# Tuning a minibinder against a SnoaL-like protein

The target is a bacterial SnoaL-like domain-containing protein.

Target sequence: MTALTNQISTLLIESFYGRVCDHSDRDMAEKIISPSVEFYATGSEVPVGFDDFFNYVSMFQKSLEFKHVIREHLVVDQTALIYWLVEGCHKKELLGFAPTNKDIAYSGMTLFYFDDQNLITKAITVFDEKNFLAQLRNSPEQA

Starting binder sequence: SDDDDETAEELRQQAKDLLELLESADPADREGIIDAVIDTLVLLRKMKAKGPDEDPRFARLRRAHQRRLNRFVAKLSQ

In silico complex, binder last:
């Protein structure tokens, strides 16, 4: 395999968000994510692995029916930095909060690392957790 | 071996051709072309990791992949 190019990075990142995250596509996840991957969430120095990440993102998709929109995509060597926006609707219980049936939106950034076979081996995500939780918590239907 | 080198070069050329095709693909065709690129990468990984002679599924996967590529060529020729 050759170095990560903009073209290869683009198709991998589009598949990560548009297929793995937005449609819970495990077969695609197995094709583009290393089985030894390390996913770091906001503020955590302890990574989660492949299955924990996949179950986590699928739980969110099931409840929010979200779609990721890539706003910025920067590639340097074997890394890619993505600024993304999520748009969805709070349709089902999530994290102990009853559904609000309201639109939800939040943004974040993820730094992806790829190996020489173009598998994702590490990802570090920072996102606006306070705003996200506030949107889940402030439901008129829960009051 | 020389056969493994030829197979790997064929797969690399297929990936290159698919990436060129993706640049001008209609939106309806993008997902299928992306799947084909990713499956080419999967085959190349299997060659590097264990070699094609040591993975009993490699020949099956390569044949399925080639059938898909042939359908793309036929569709684009219409």

Every structure and every effect on binding described here comes from computation, not experiment.

## Helix 2 and its surroundings

What happens on changing the binder's arginine 45 to glutamine? The arginine hydrogen-bonds to the backbone of target Lys31 and Gln117 and packs against Gln117 and Leu119.

Result: Predicted affinity is lower. Glutamine keeps the packing and still bonds to Gln117, which binder Lys48 now rests against, but the bond to Lys31 disappears. The shorter side chain probably cannot span both parts of the target.

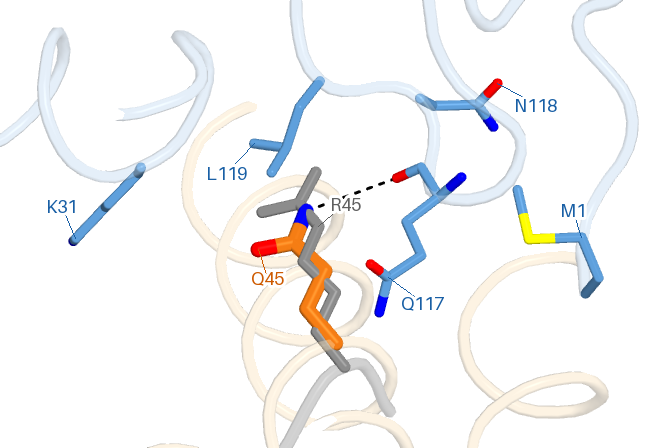
Arginine 45 to glutamine near target Lys31, Gln117, Asn118 and Leu119, with the old side chain gray, the new one orange and target residues blue. Only one of the repeated predictions is pictured each time, with dashes for its possible hydrogen bonds; some don't hold up in repeat predictions, and the text doesn't count them.

How does the binder respond to valine 42 to tyrosine together with lysine 48 to asparagine? Val42 packs on target Lys31, and Lys48 forms a salt bridge with target Asp116.

Result: The predicted loss is large. Tyrosine still meets Lys31, but asparagine gives up the bridge and only grazes Gln117, while binder Glu31 stops packing on target Arg19. Crowding by the ring, the missing charge or both could be responsible.

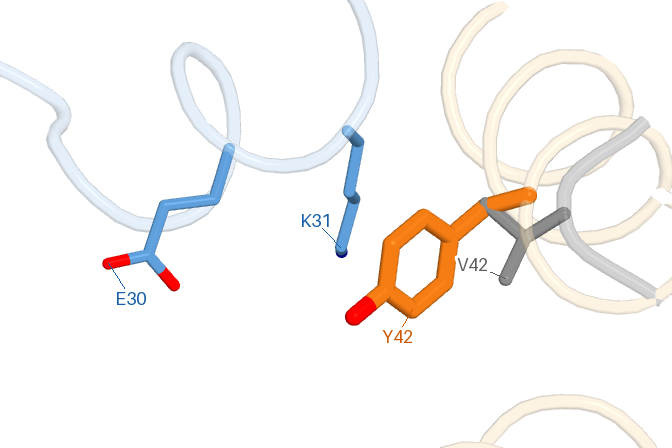
Valine 42 to tyrosine beside target Glu30 and Lys31.

What about glutamate 20 to serine, in helix 1? Glu20 has no lasting contact with the target.

Result: Predicted affinity is essentially unchanged, and the parent sequence stays. Serine makes no contact either, which likely explains the tolerance.

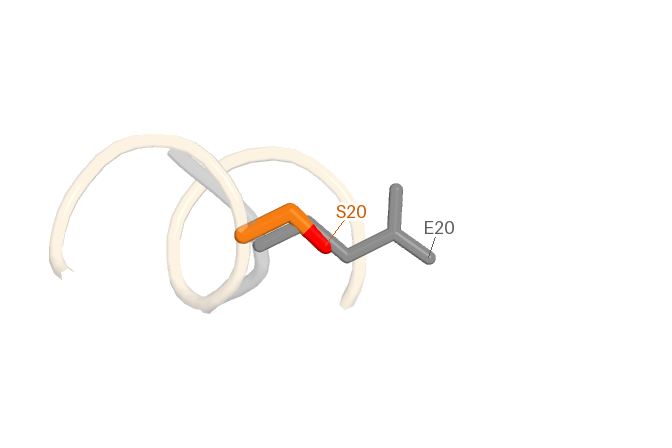
Glutamate 20 to serine, with no target residue close enough to show.

What follows from aspartate 35 to alanine combined with lysine 50 to arginine? Asp35 pairs with target Arg19, whereas Lys50 lies in a loop without a steady partner.

Result: The pair is expected to hurt binding. Neither new residue engages the target. The lost salt bridge is the more obvious explanation, though this candidate cannot separate the substitutions.

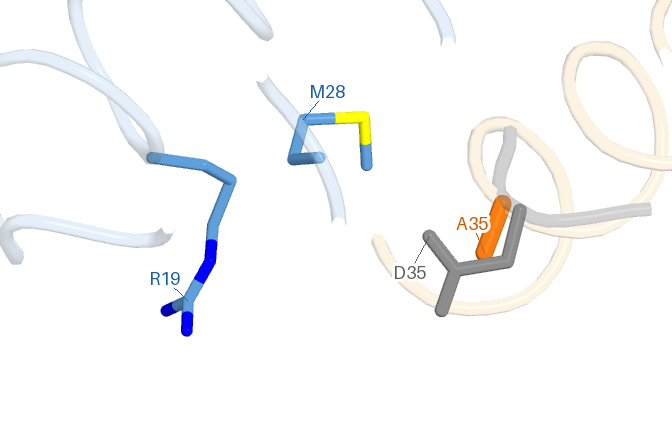
Aspartate 35 to alanine near target Arg19 and Met28.

## Helix 3 and the charged positions of helix 2

Does arginine 62 to tyrosine make a difference? Arg62 sits in helix 3 and has no regular contact with the target.

Result: The substitution is expected to enhance affinity, and this candidate becomes the parent sequence. Tyr62 does not engage the target either, so direct contacts do not explain the gain. Some contacts elsewhere differ in the new parent's model, as the following candidates show.

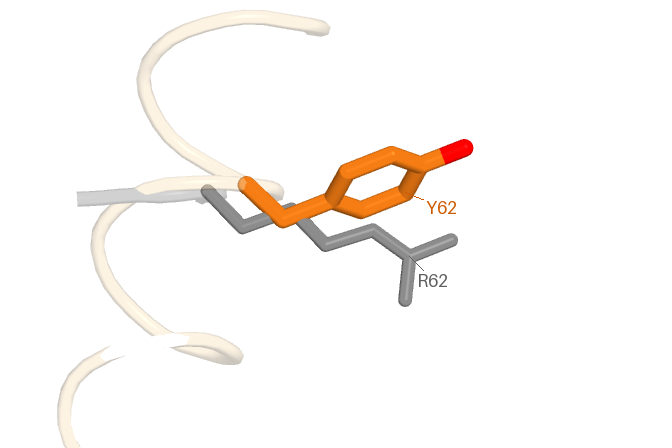
Arginine 62 to tyrosine, with no target residue in range.

How does aspartate 35 to leucine fare? This puts a hydrophobic side chain in place of the acid that bridges to target Arg19.

Result: The calculation disfavors it. Leucine merely brushes target Arg19 and Met28, and binder Leu19 loses its packing on target Leu4. Alanine and leucine both remove the charge and both accompany a predicted loss, suggesting that the salt bridge matters.

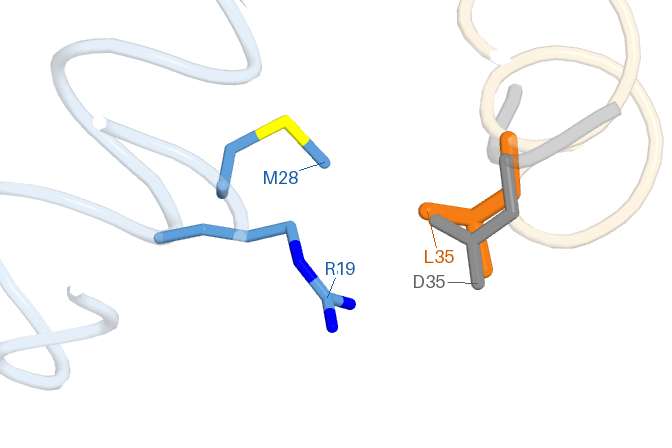
Aspartate 35 to leucine near target Arg19 and Met28.

What if valine 37 to phenylalanine is paired with arginine 45 to glutamate? Val37 packs on target Leu11. In this parent, Arg45 bonds to the backbone of target Lys31, Gln117 and Asn118, and lies against Gln117 and Leu119.

Result: Predicted affinity is far lower, and the binder can no longer be placed reliably. Glutamate cannot donate hydrogen bonds to backbone carbonyls as arginine can, and phenylalanine may be too bulky beside Leu11. Their separate shares are unknown.

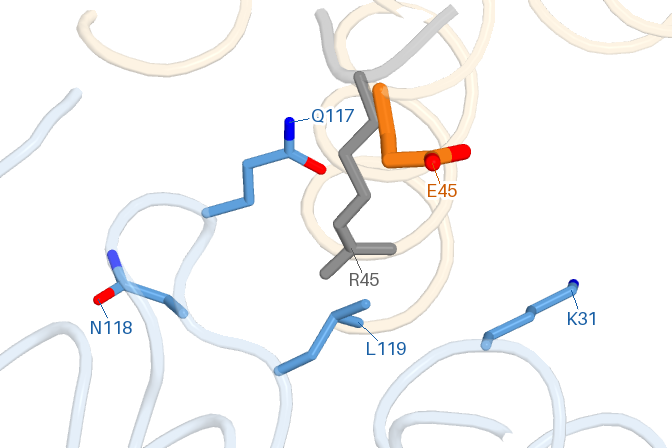
Arginine 45 to glutamate near target Lys31, Gln117, Asn118 and Leu119.

What does lysine 48 to arginine do? In the current parent, the lysine makes only glancing contact with target Gln117.

Result: The calculation is about indifferent, so Lys48 stays. Arginine forms a salt bridge with target Asp116 and packs on Gln117, yet these bring no predicted gain. An exposed charge pair may only just repay the cost of shedding water and fixing a flexible side chain.

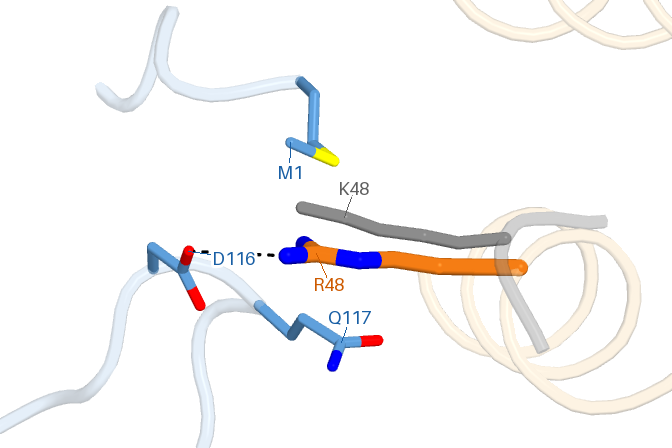
Lysine 48 to arginine near target Met1, Asp116 and Gln117.

How much changes with aspartate 39 to asparagine? The aspartate forms a salt bridge with target Lys31.

Result: Predicted affinity holds roughly steady, and the parent is retained. Asparagine hydrogen-bonds to the same lysine, and binder Leu19 gains packing on target Ile8. A neutral polar partner seems sufficient here.

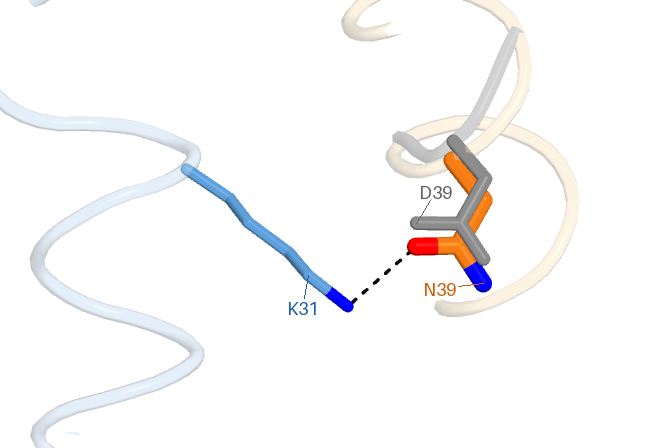
Aspartate 39 to asparagine beside target Lys31.

## Facing the target's first helix

What comes of arginine 30 to aspartate plus leucine 41 to glutamine? Arg30 bridges to target Glu14, and Leu41 packs on target Ile8.

Result: This candidate is expected to reduce affinity sharply. Neither new residue holds a contact, and the binder shifts. Its Leu19 leaves target Leu4 and Gln7, its Glu23 loses a hydrogen bond to Gln7, and its Val73 meets Gln7 instead. Placing an acid near Glu14 and losing a hydrophobic contact could both contribute.

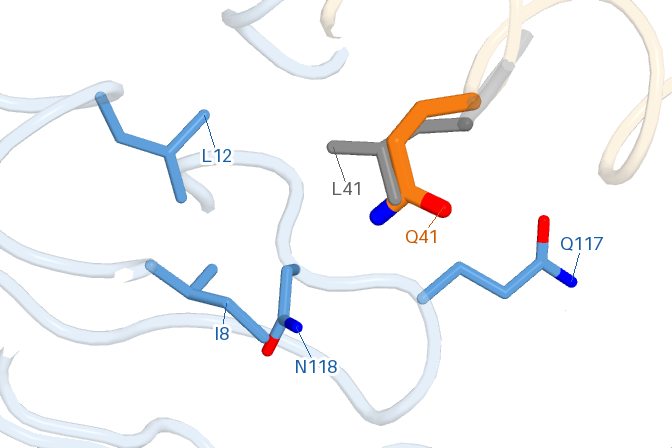
Leucine 41 to glutamine near target Ile8, Leu12, Gln117 and Asn118.

What is the effect of glutamate 23 to arginine? The substitution reverses the charge of a helix 1 residue that hydrogen-bonds to target Gln7.

Result: There is little predicted change, and the parent stands. Arginine hardly reaches Gln7. Binder Leu19 gains a backbone hydrogen bond to that residue while losing its packing on target Leu4. The Glu23 bond appears dispensable, or at least replaceable.

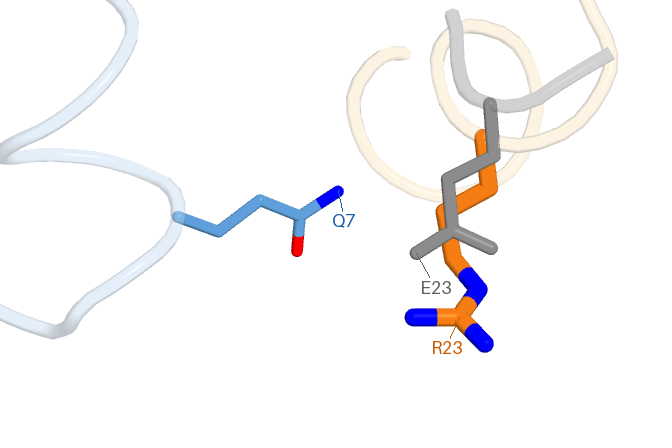
Glutamate 23 to arginine beside target Gln7.

How do isoleucine 34 to lysine and isoleucine 38 to glutamate perform together? Both isoleucines pack on target Leu11, and Ile38 also contacts target Met28, Lys31 and Ile32.

Result: The calculation strongly disfavors them and finds no trustworthy binding arrangement. Charged groups are costly to bury against a largely hydrophobic patch, which probably explains the loss, though neither substitution is isolated.

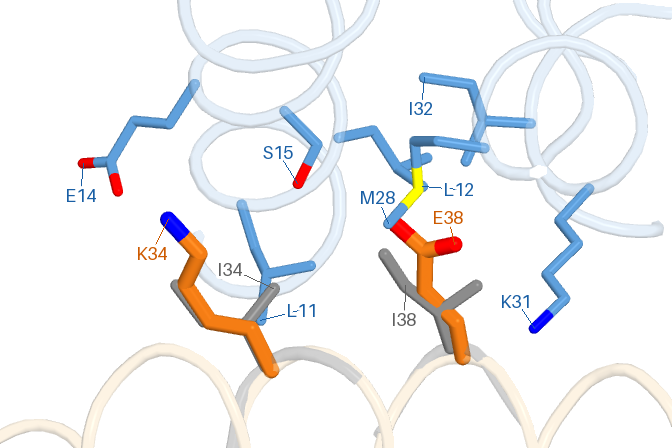
Isoleucine 34 to lysine and isoleucine 38 to glutamate, overlaid on the parent's pose near target Leu11, Met28, Lys31 and Ile32.

And what of glutamate 23 to glutamine with isoleucine 38 to threonine? Glu23 bonds to target Gln7, while Ile38 sits among target Leu11, Met28, Lys31 and Ile32.

Result: A large predicted loss follows, with the binder's placement left uncertain. Since position 23 tolerates arginine, Thr38 is the likelier cause. Threonine is branched like isoleucine, but its smaller, polar side chain may fill this site poorly.

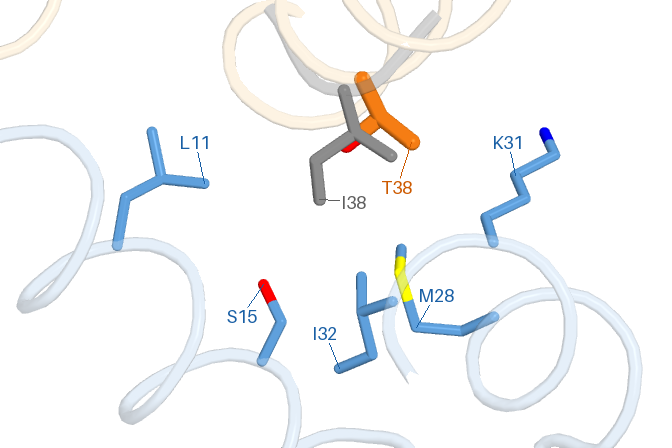
Isoleucine 38 to threonine, overlaid on the parent's pose near target Leu11, Met28, Lys31 and Ile32.

What happens with leucine 41 to serine alone? The leucine rests against target Ile8.

Result: Predicted affinity is lower. Serine holds no contact, and the binder shifts much as it does with Gln41: Leu19 and Glu23 lose the same partners, and Val73 moves onto target Gln7 and Ile8. Leu41 therefore seems to set the binder's orientation. The steeper predicted loss in the earlier pair may reflect Asp30 or glutamine itself.

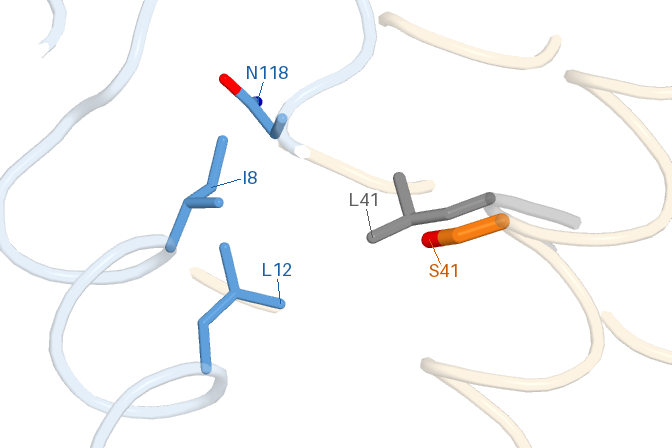
Leucine 41 to serine near target Ile8, Leu12 and Asn118.

## Helix 3 and the Leu11 patch

Do arginine 71 to alanine and serine 77 to glycine have any effect together? Both positions are in helix 3, and neither maintains contact with the target.

Result: The pair gives a predicted gain and is carried forward in the new parent sequence. Neither replacement contacts the target steadily, so the interface offers no explanation, and the credit cannot be divided between them.

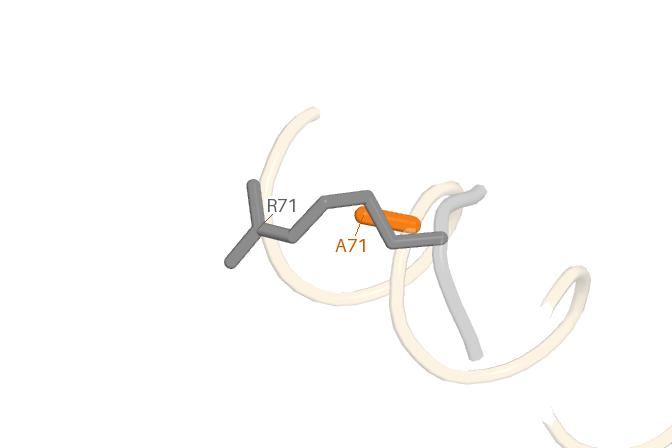
Arginine 71 to alanine, with no target residue near enough to draw.

Where does glutamine 66 to aspartate lead? Gln66 is another helix 3 residue without a steady target partner.

Result: It is expected to reduce affinity. Aspartate has no target partner either, leaving contacts uninformative. It is a poorer helix former than glutamine, so it may unsettle the binder's own fold.

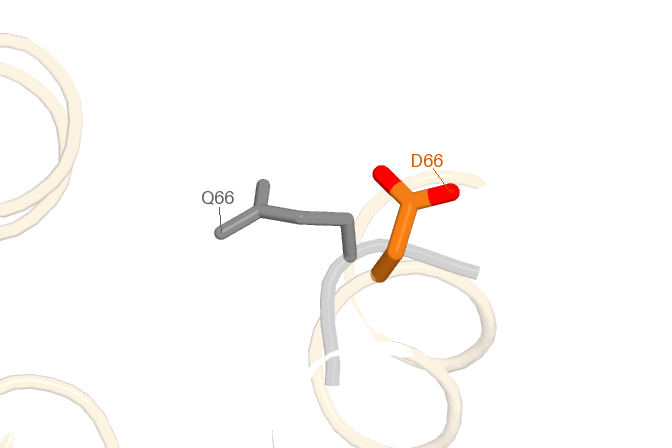
Glutamine 66 to aspartate, with no target residue within view.

How does the calculation treat isoleucine 34 to threonine? Ile34 packs on target Leu11.

Result: The substitution is expected to hurt binding. Threonine still touches Leu11, but the salt bridge between binder Arg30 and target Glu14 is lost. A smaller, more polar residue probably supports this end of helix 2 less well.

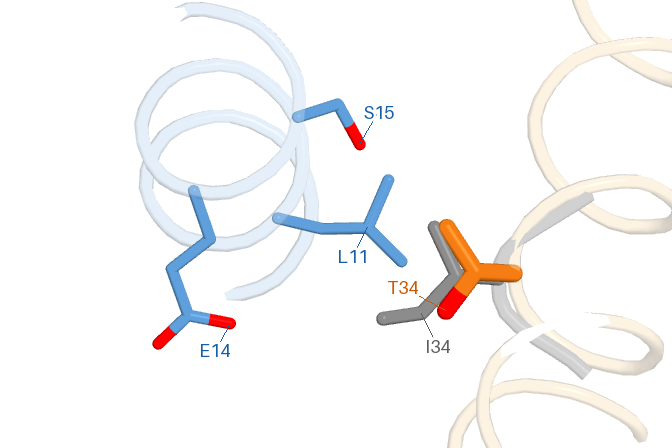
Isoleucine 34 to threonine near target Leu11, Glu14 and Ser15.

## What this target wants from a binder

The best design carries arginine 62 to tyrosine, arginine 71 to alanine and serine 77 to glycine. Its interface is confidently modelled, and its predicted affinity is higher than that of the starting design.

Final binder sequence: SDDDDETAEELRQQAKDLLELLESADPADREGIIDAVIDTLVLLRKMKAKGPDEDPRFARLYRAHQRRLNAFVAKLGQ

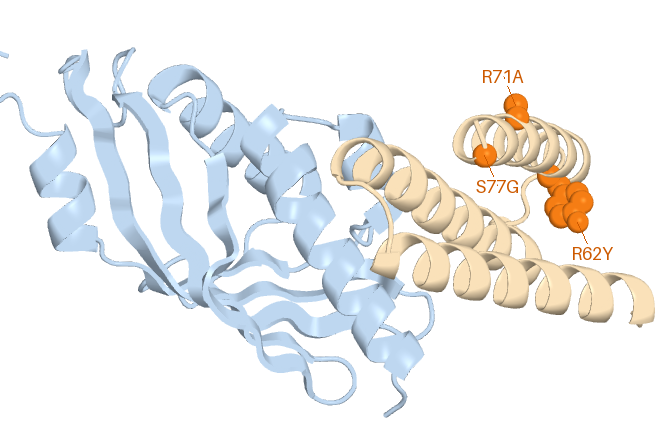
The final complex, with the target pale blue, the binder pale orange and side chains that differ from the start as orange spheres.

The predictions favor a hydrophobic face on binder helix 2. Ile34 and Val37 meet target Leu11, Ile38 fits among target Leu11, Met28, Lys31 and Ile32, Leu41 covers target Ile8, and Val42 rests on target Lys31. From helix 1, Leu19 adds packing on target Leu4, Gln7 and Ile8.

Around that face, they favor an acid at position 35 opposite target Arg19, which also pairs with binder Glu31, and a long hydrogen-bond donor, arginine, at 45 to reach the target's backbone. Arg30 opposite target Glu14 looks worth keeping, although it is never changed alone. Positions 20, 23, 39 and 48 each tolerate another polar residue on its own.

The calculation disfavors polar or charged residues at 34, 38 and 41, the loss of the acid at 35 or the arginine at 45, and aspartate at 66. Aromatic rings at 37 and 42 are suspect, but appear only alongside other substitutions. All the predicted gains come from helix 3 positions without steady target contacts, so the predictions favor preserving the binding face while exploring the scaffold around it.